# A nanobody against the UPF0102 protein DBX93_03255

The target, UPF0102 protein DBX93_03255 from Eubacteriales: MTTKNIGDRGEALAARELKKHGYRILAKNFRSAHGEIDIIAEDRDVLVFVEVKTRKDCAGNFDAYGLPCEAVNADKQRHILYTARVFLAQHPTDKYIRFDVIEVYLGKDVRINHIESAFEAR

The starting nanobody (VHH): EVKLVESGGGLVQPGGSLRLSCAASGSVSSLDPMGWYRQTPGKQRDLVADIELDGITYYGDSVKGRFTISRDNTKNTVYLQMNSLKPEDTAVYYCYGYLSINKQYWGQGTQVTVSS

Predicted complex (target, then binder):
């Protein structure tokens, strides 16, 4: 399975997880000049911009080679914020804006960790 | 209440230049980022450019290399130098600024028209 195919499966699983918890998917792979947002979803009160991190199963917070599972770094956060602003200019809303991470661990069993408010917008 | 006031729009020939400015007035902390979107009738607003408090800039693909954004943080004012203007740049240009992702301000817009 290629890196692209692993990522595509992770995004599909993340979208399914969001739907199971009552979110409506508004867009996938929304692009701007400087970035991409993997999933845009909403419920009654919140509009959520979601970064999906897909990896082979980690023992706890570490992968098979002892490397920790990574947080969204500052550069990635900046590009997500920029792309979110592009979306919001095109789709105005009064809803609260939230930035989440969904970690999808592909191994013997699939594990999903949904981290709400993974970082704050300025 | 914050108000954004644009100025500098107008009519210009292709290849010409304009400089837009946008000043934030009222009781306001620094806005971050500040910038412009543009809109032609019947279309969604397109990002032109914005600039963060620390000077990091973003440009839409269609204006990169021709437009330059800058800001004066002491005046809460942002400037857009528009060079090598094309008919495709004709639009209403809206200034915007963010106090937070949940609290954004927009100007009333200024018309830029590029034609012979």
């Amino acid at each position: 399975m290629t890196t692209k195919n692993i990522g595509d499966r992770g995004e599909a699983l993340a979208a399914r997880e969001l739907k199971k918890h009552g979110y409506r998917i508004l867009a996938k792979n929304f692009r701007s000049a400087h970035g991409e947002i993997d999933i845009i979803a909403e419920d009654r009160d919140v509009l959520v911009f979601v970064e999906v991190k897909t990896r082979k199963d980690c023992a706890g917070n570490f992968d098979a080679y002892g490397l920790p599972c990574e947080a969204v770094n500052a550069d990635k956060q900046r590009h997500i914020l920029y792309t979110a602003r592009v979306f919001l200019a095109q789709h105005p809303t009064d809803k609260y804006i939230r930035f989440d991470v969904i970690e999808v661990y592909l191994g013997k069993d699939v594990r999903i960790n949904h981290i709400e408010s993974a970082f704050e917008a300025r | 209440e914050v108000k954004l006031v644009e100025s500098g729009g107008g009519l210009v020939q292709p290849g010409g230049s304009l400089r837009l400015s946008c000043a934030a007035s009222g009781s306001v902390s620094s806005l971050d980022p500040m910038g412009w979107y543009r809109q032609t009738p019947g279309k969604q607003r397109d990002l032109v450019a914005d600039i963060e408090l620390d000077g990091i800039t973003y440009y839409g693909d269609s204006v990169k290399g021709r437009f330059t954004i800058s800001r004066d943080n002491t005046k809460n004012t942002v400037y857009l130098q528009m060079n090598s203007l094309k008919p495709e740049d004709t639009a209403v240009y809206y200034c915007y600024g963010y106090l937070s992702i949940n609290k954004q301000y927009w100007g009333q817009g200024t018309q830029v028209t590029v034609s012979s």

The site centres on a target helix running through R78, Y82, R85 and A89, flanked by strand residues I97 to F99, the H34 loop and the tail from E120 to R122. The binder meets it with all three CDRs and part of its framework. Numbering is sequential along each chain, rather than by an antibody scheme. Every structure and every change in binding here is computed, with nothing measured.

## 1. Y98→D and N102→V

In CDR3, Y98 rests on target R85, while N102 lies against target Y96 and I97 and hydrogen bonds to the I97 backbone. The pair is predicted to hurt binding. No reliable pose emerges, but losing both a ring and a hydrogen-bonding amide is a plausible cause.

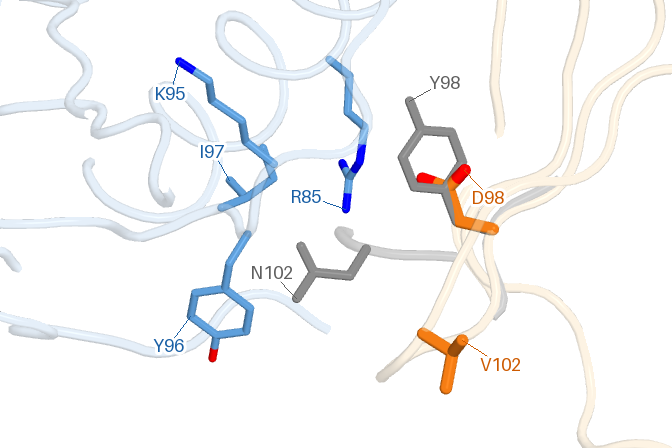
Y98→D and N102→V laid onto the earlier pose near target R85, Y96 and I97, with old side chains gray, new ones orange and target residues blue. Each close-up shows one of several predicted models, with close polar atoms joined by dashes; some don't hold up in repeat predictions, and the text doesn't count them.

## 2. Y58→D and S100→H

Consider replacing Y58, which sits in CDR2 against target H34, R78 and Y82, along with S100 in CDR3, which grazes target R122. Predicted affinity falls. The pose is uncertain; aspartate probably cannot cover the ring's surface, though histidine may share the blame.

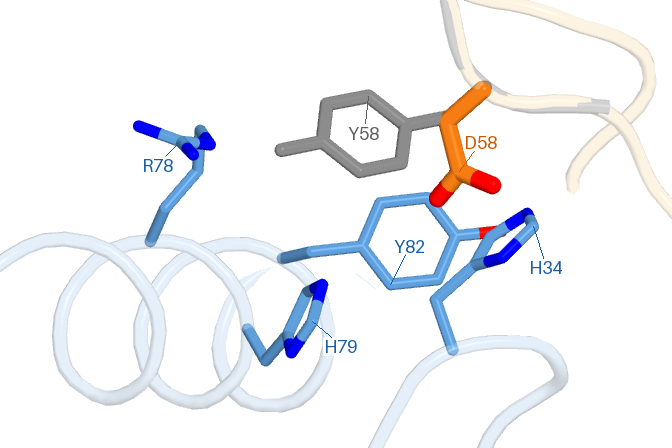
Y58→D laid onto the earlier pose beside target H34, R78 and Y82.

## 3. Y58→F and Y98→W

This step alters the ring against target H34, R78 and Y82 and the ring on target R85. Here predicted binding rises, and both replacements enter the current lead. F58 keeps the same neighbours, suggesting the hydroxyl is dispensable, and the larger W98 reaches target L88 as well as R85. Binder L47 also meets target V86, and binder D50 forms a salt bridge with R85. Neither replacement can be credited alone.

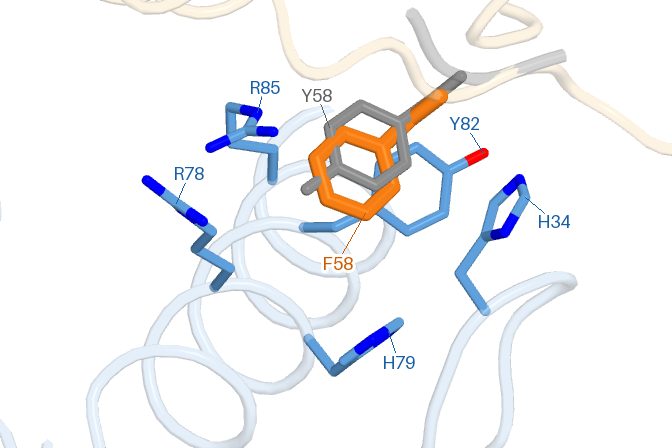
Y58→F among target H34, R78, H79 and Y82.

## 4. D50→W and Y59→H

In CDR2, D50 pairs with target R85, and Y59 makes a backbone hydrogen bond to target H34. In the model, these replacements seem unfavorable to binding. H59 keeps that bond, and W50 lies against target L81, Y82 and R85. The added packing probably fails to repay the lost salt bridge.

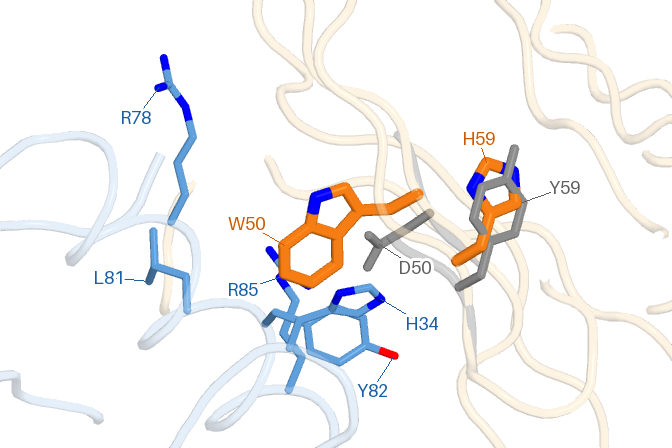
D50→W and Y59→H near target H34, L81, Y82 and R85.

## 5. I56→E and N102→F

I56 in CDR2 leans on target R78, and N102 bonds to the target's I97 backbone. The computed verdict is much worse binding, with no dependable pose. Glutamate might suit an arginine neighbour, so I suspect the phenylalanine, which is bulky and cannot make the amide's hydrogen bond, but the two are not separated.

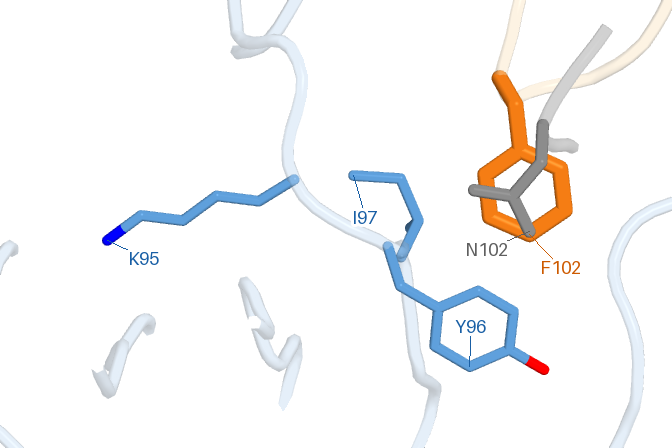
N102→F beside target K95, Y96 and I97.

## 6. P33→R and F58→S

P33 in CDR1 touches target R85, and F58 covers target H34, R78 and Y82. Relative to the current lead, the pair is predicted to disfavor the complex. The model settles on no pose. A positive charge near R85 and the missing ring could each contribute.

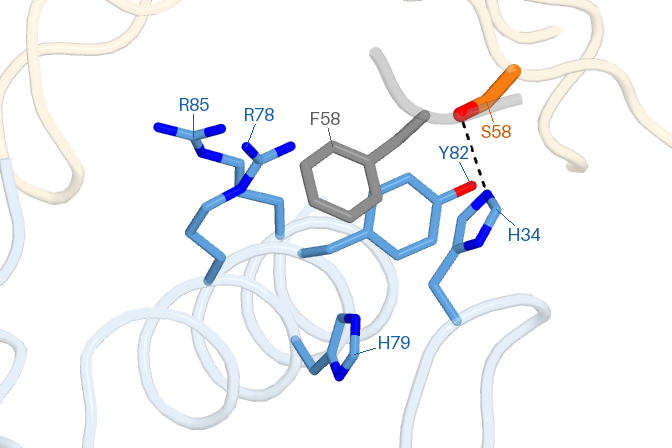
F58→S beside target H34, R78 and Y82.

## 7. Y96→D

The binder's own Y96, at the base of CDR3, only brushes target R85. This replacement is predicted to help binding greatly, and it is carried forward. D96 has no persistent target contact, so direct contacts do not explain the gain, though a negative charge near R85 may help. Elsewhere, binder Q44 bonds to the target's Q90 backbone, while binder D50 and F58 reach target Y82 and H79 respectively.

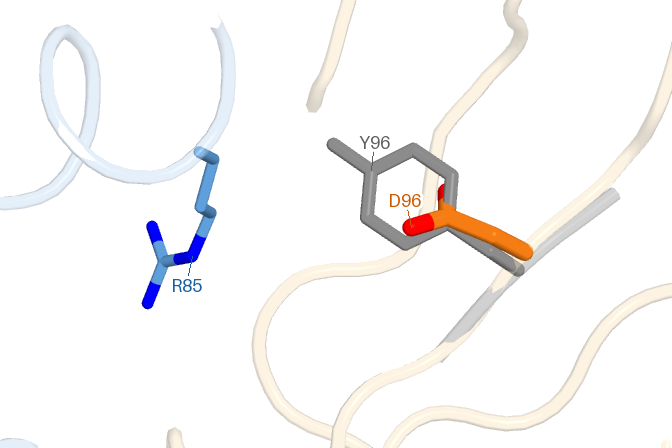
Binder Y96→D near target R85.

## 8. L53→S and I101→K

L53 in CDR2 has no lasting target contact, whereas I101 in CDR3 nestles against target I97, F99 and A121. Predicted affinity drops sharply. S53 stays clear, and K101 moves to target E120 and A121, bonding to the A121 backbone. Binder Q44 and N102 lose their bonds to the target backbone. In this setting, lysine seems a poor exchange for hydrophobic packing.

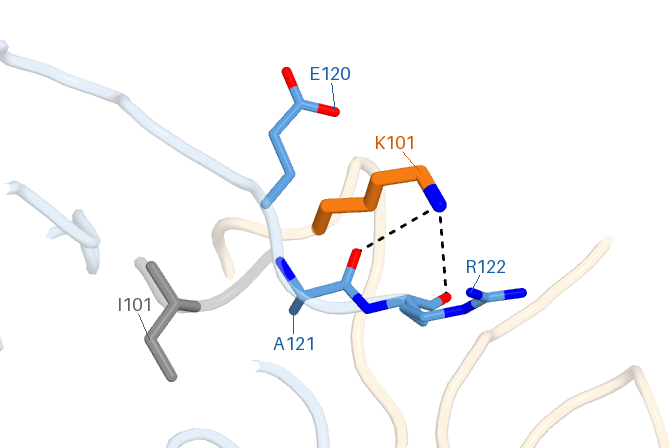
I101→K near target E120, A121 and R122, with the old binder laid onto the new pose.

## 9. L53→S

Here the noncontacting L53 is replaced alone, and predicted binding holds about steady. Serine makes no lasting contact either, and the current lead stays. Step 8's loss therefore probably comes from the lysine or the combination.

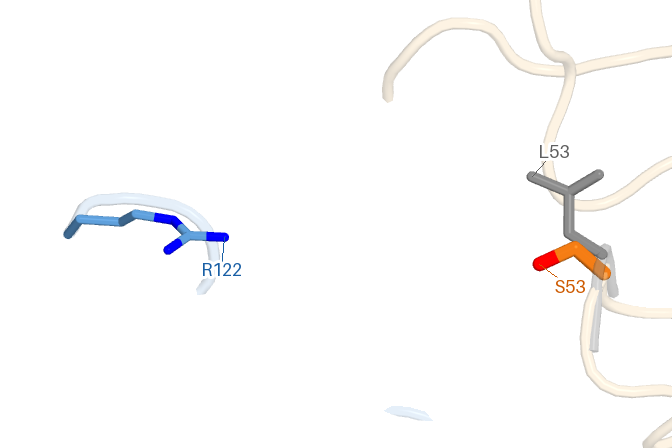
L53→S near target R122.

## 10. P33→L

P33 lies against target R85. Leucine here seems strongly unfavorable to predicted binding, and no trustworthy pose results. Proline's compact ring and constrained backbone may be what position CDR1.

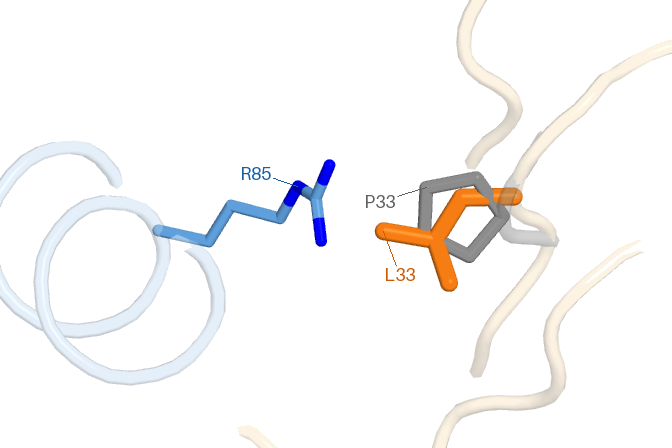
P33→L laid onto the earlier pose beside target R85.

## 11. D32→S and I101→K

D32 in CDR1 forms a salt bridge with target R122, and I101 sits against target I97, F99 and A121. The computed verdict is improved binding, and both replacements are kept. The pose shifts: S32 bonds to the R122 backbone, and K101 makes a backbone hydrogen bond with target E120. Binder Y37 gains a hydrogen bond to target R85. Since lysine fares badly in step 8, its value seems to depend on its partner, perhaps because serine permits this new seating.

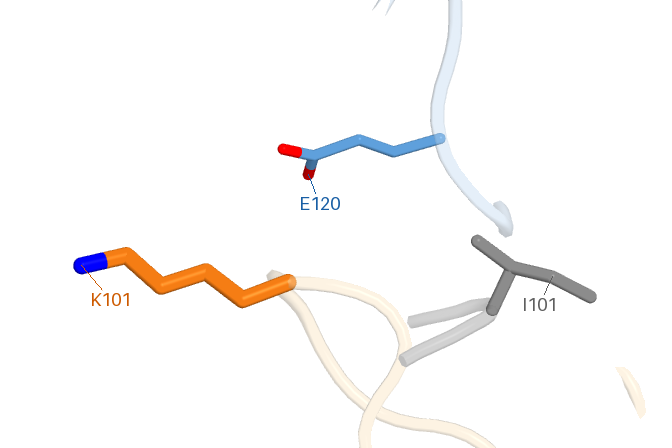
I101→K beside target E120, with the old binder laid onto the new pose.

## 12. P33→F

P33 now touches target L81 as well as R85. Relative to the current lead, phenylalanine is predicted to disfavor the complex strongly. It adds target A121 as a neighbour, but the S32 and K101 bonds to the target's tail disappear. As with leucine, a larger, less constrained residue appears to disturb the fit.

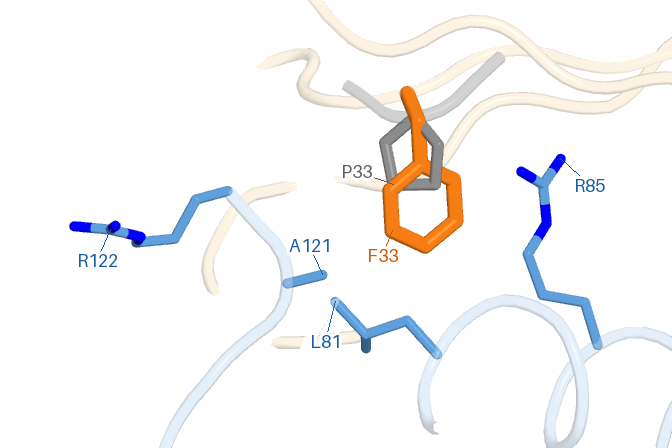
P33→F among target L81, R85, A121 and R122.

## 13. I56→R and N102→S

I56 leans on target R78. N102 now bonds to the backbones of target I97 and A121 and contacts I97, F99 and E120. The pair is predicted to hurt binding badly. R56 still touches R78 but brings like charges together, and S102 keeps only a backbone-to-backbone bond with I97. Binder W98 also slips off target L81 and R85. Either replacement could contribute.

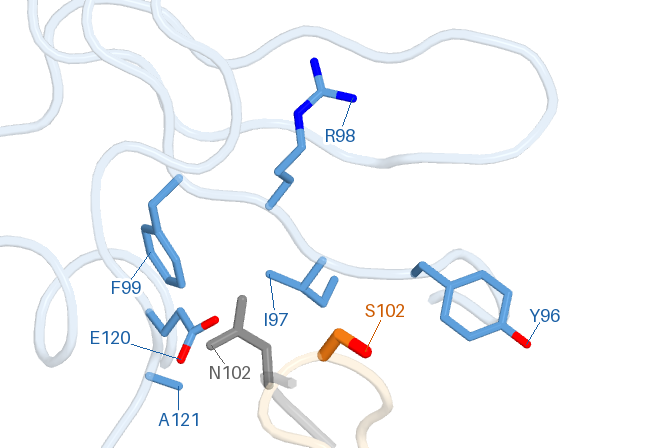
N102→S near target I97, F99, E120 and A121.

## 14. L53→S and N102→S

Consider replacing the noncontacting L53 together with N102, which links target I97 and A121. Predicted affinity is lowered. S53 gains a backbone bond with target R122, and binder E52 a salt bridge to it. These apparently cannot offset S102's lost link to A121 and K101's lost bond to target E120.

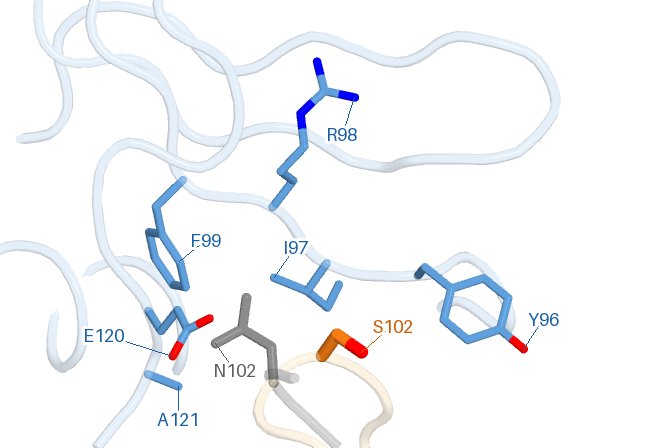
N102→S beside target I97, F99 and A121.

## 15. N102→S

Here the link between target I97 and A121 is the only position changed, and predicted binding falls. Serine again holds only the I97 backbone, and binder K101 again releases target E120. The shorter side chain probably cannot span strand and tail.

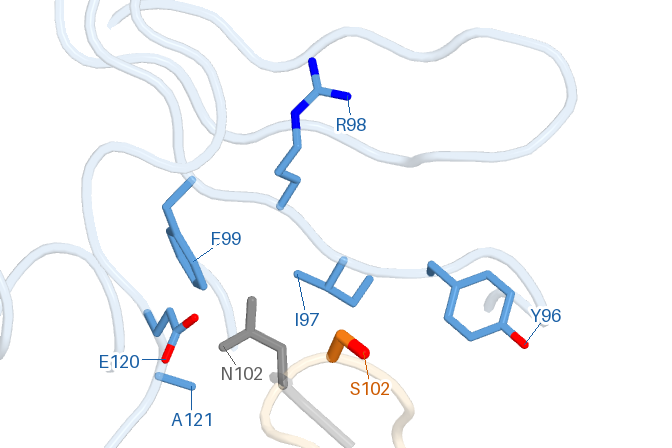
N102→S with target residues Y96 to F99, E120 and A121.

## 16. N102→S and Q104→I

N102 holds target I97 and A121, while Q104 in CDR3 just skims target L88. Together the replacements seem strongly unfavorable to predicted binding. I104 contacts target L88 and I97, and binder K101 trades its backbone bond with target E120 for a salt bridge. These contacts do not explain why the loss exceeds that of serine alone.

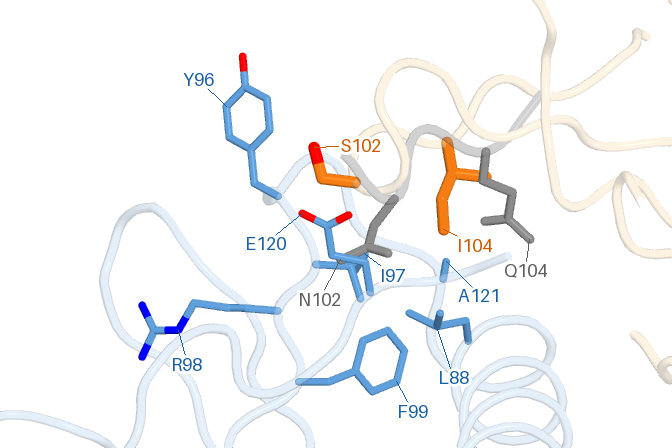
N102→S and Q104→I near target L88, I97, E120 and A121.

## 17. I56→R

I56, resting on target R78, is replaced alone. The computed verdict is essentially steady binding, and the current lead stays. R56 keeps the contact despite the like charge, though binder D54 loses its salt bridge to R78. The position seems tolerant, so step 13's large loss probably reflects N102→S and the combination.

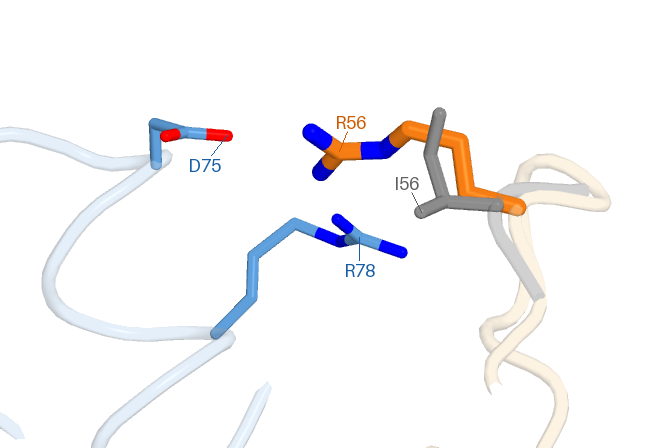
I56→R near target D75 and R78.

## What this target wants from a binder

The best design comes from step 11 and carries D32→S, Y58→F, Y96→D, Y98→W and I101→K. It has a confidently modelled interface and is predicted to bind far better than the start.

Its sequence: EVKLVESGGGLVQPGGSLRLSCAASGSVSSLSPMGWYRQTPGKQRDLVADIELDGITFYGDSVKGRFTISRDNTKNTVYLQMNSLKPEDTAVYYCDGWLSKNKQYWGQGTQVTVSS

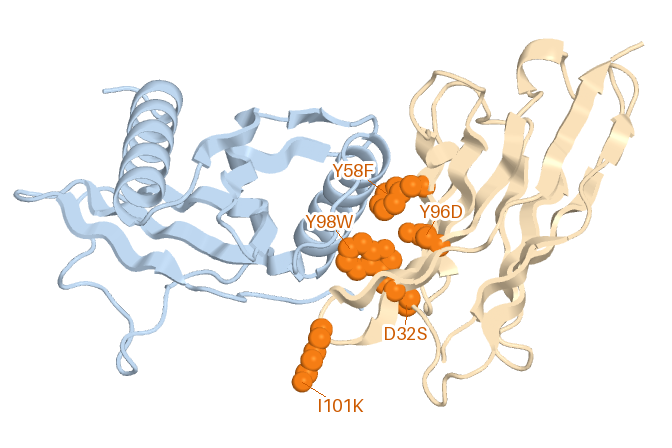
The final complex, with the target pale blue, the binder pale orange and side chains that differ from the start as orange spheres.

The predictions favor acids and aromatic rings around the target's helix. Target R85 forms salt bridges with binder D50 and, in this final pose, D96; it also hydrogen bonds to Y37 and lies against W98. Target R78 pairs with binder E52 and D54, while the F58 ring covers target H34, R78, H79 and Y82. Framework residues Q44, R45 and L47 extend the contact along the helix.

Near the strand and tail, the predictions favor hydrogen bonds to the target backbone, from binder N102 and from S32 and K101 taken as a pair. Binder position 33 does best as proline, while 53 tolerates serine and 56 arginine when changed singly.

The models argue against larger residues at 33 and serine at 102 and, on evidence from paired replacements only, against removing the acid at 50 or the rings at 58 and 98. Extra contacts are a poor guide when they displace existing hydrogen bonds or salt bridges.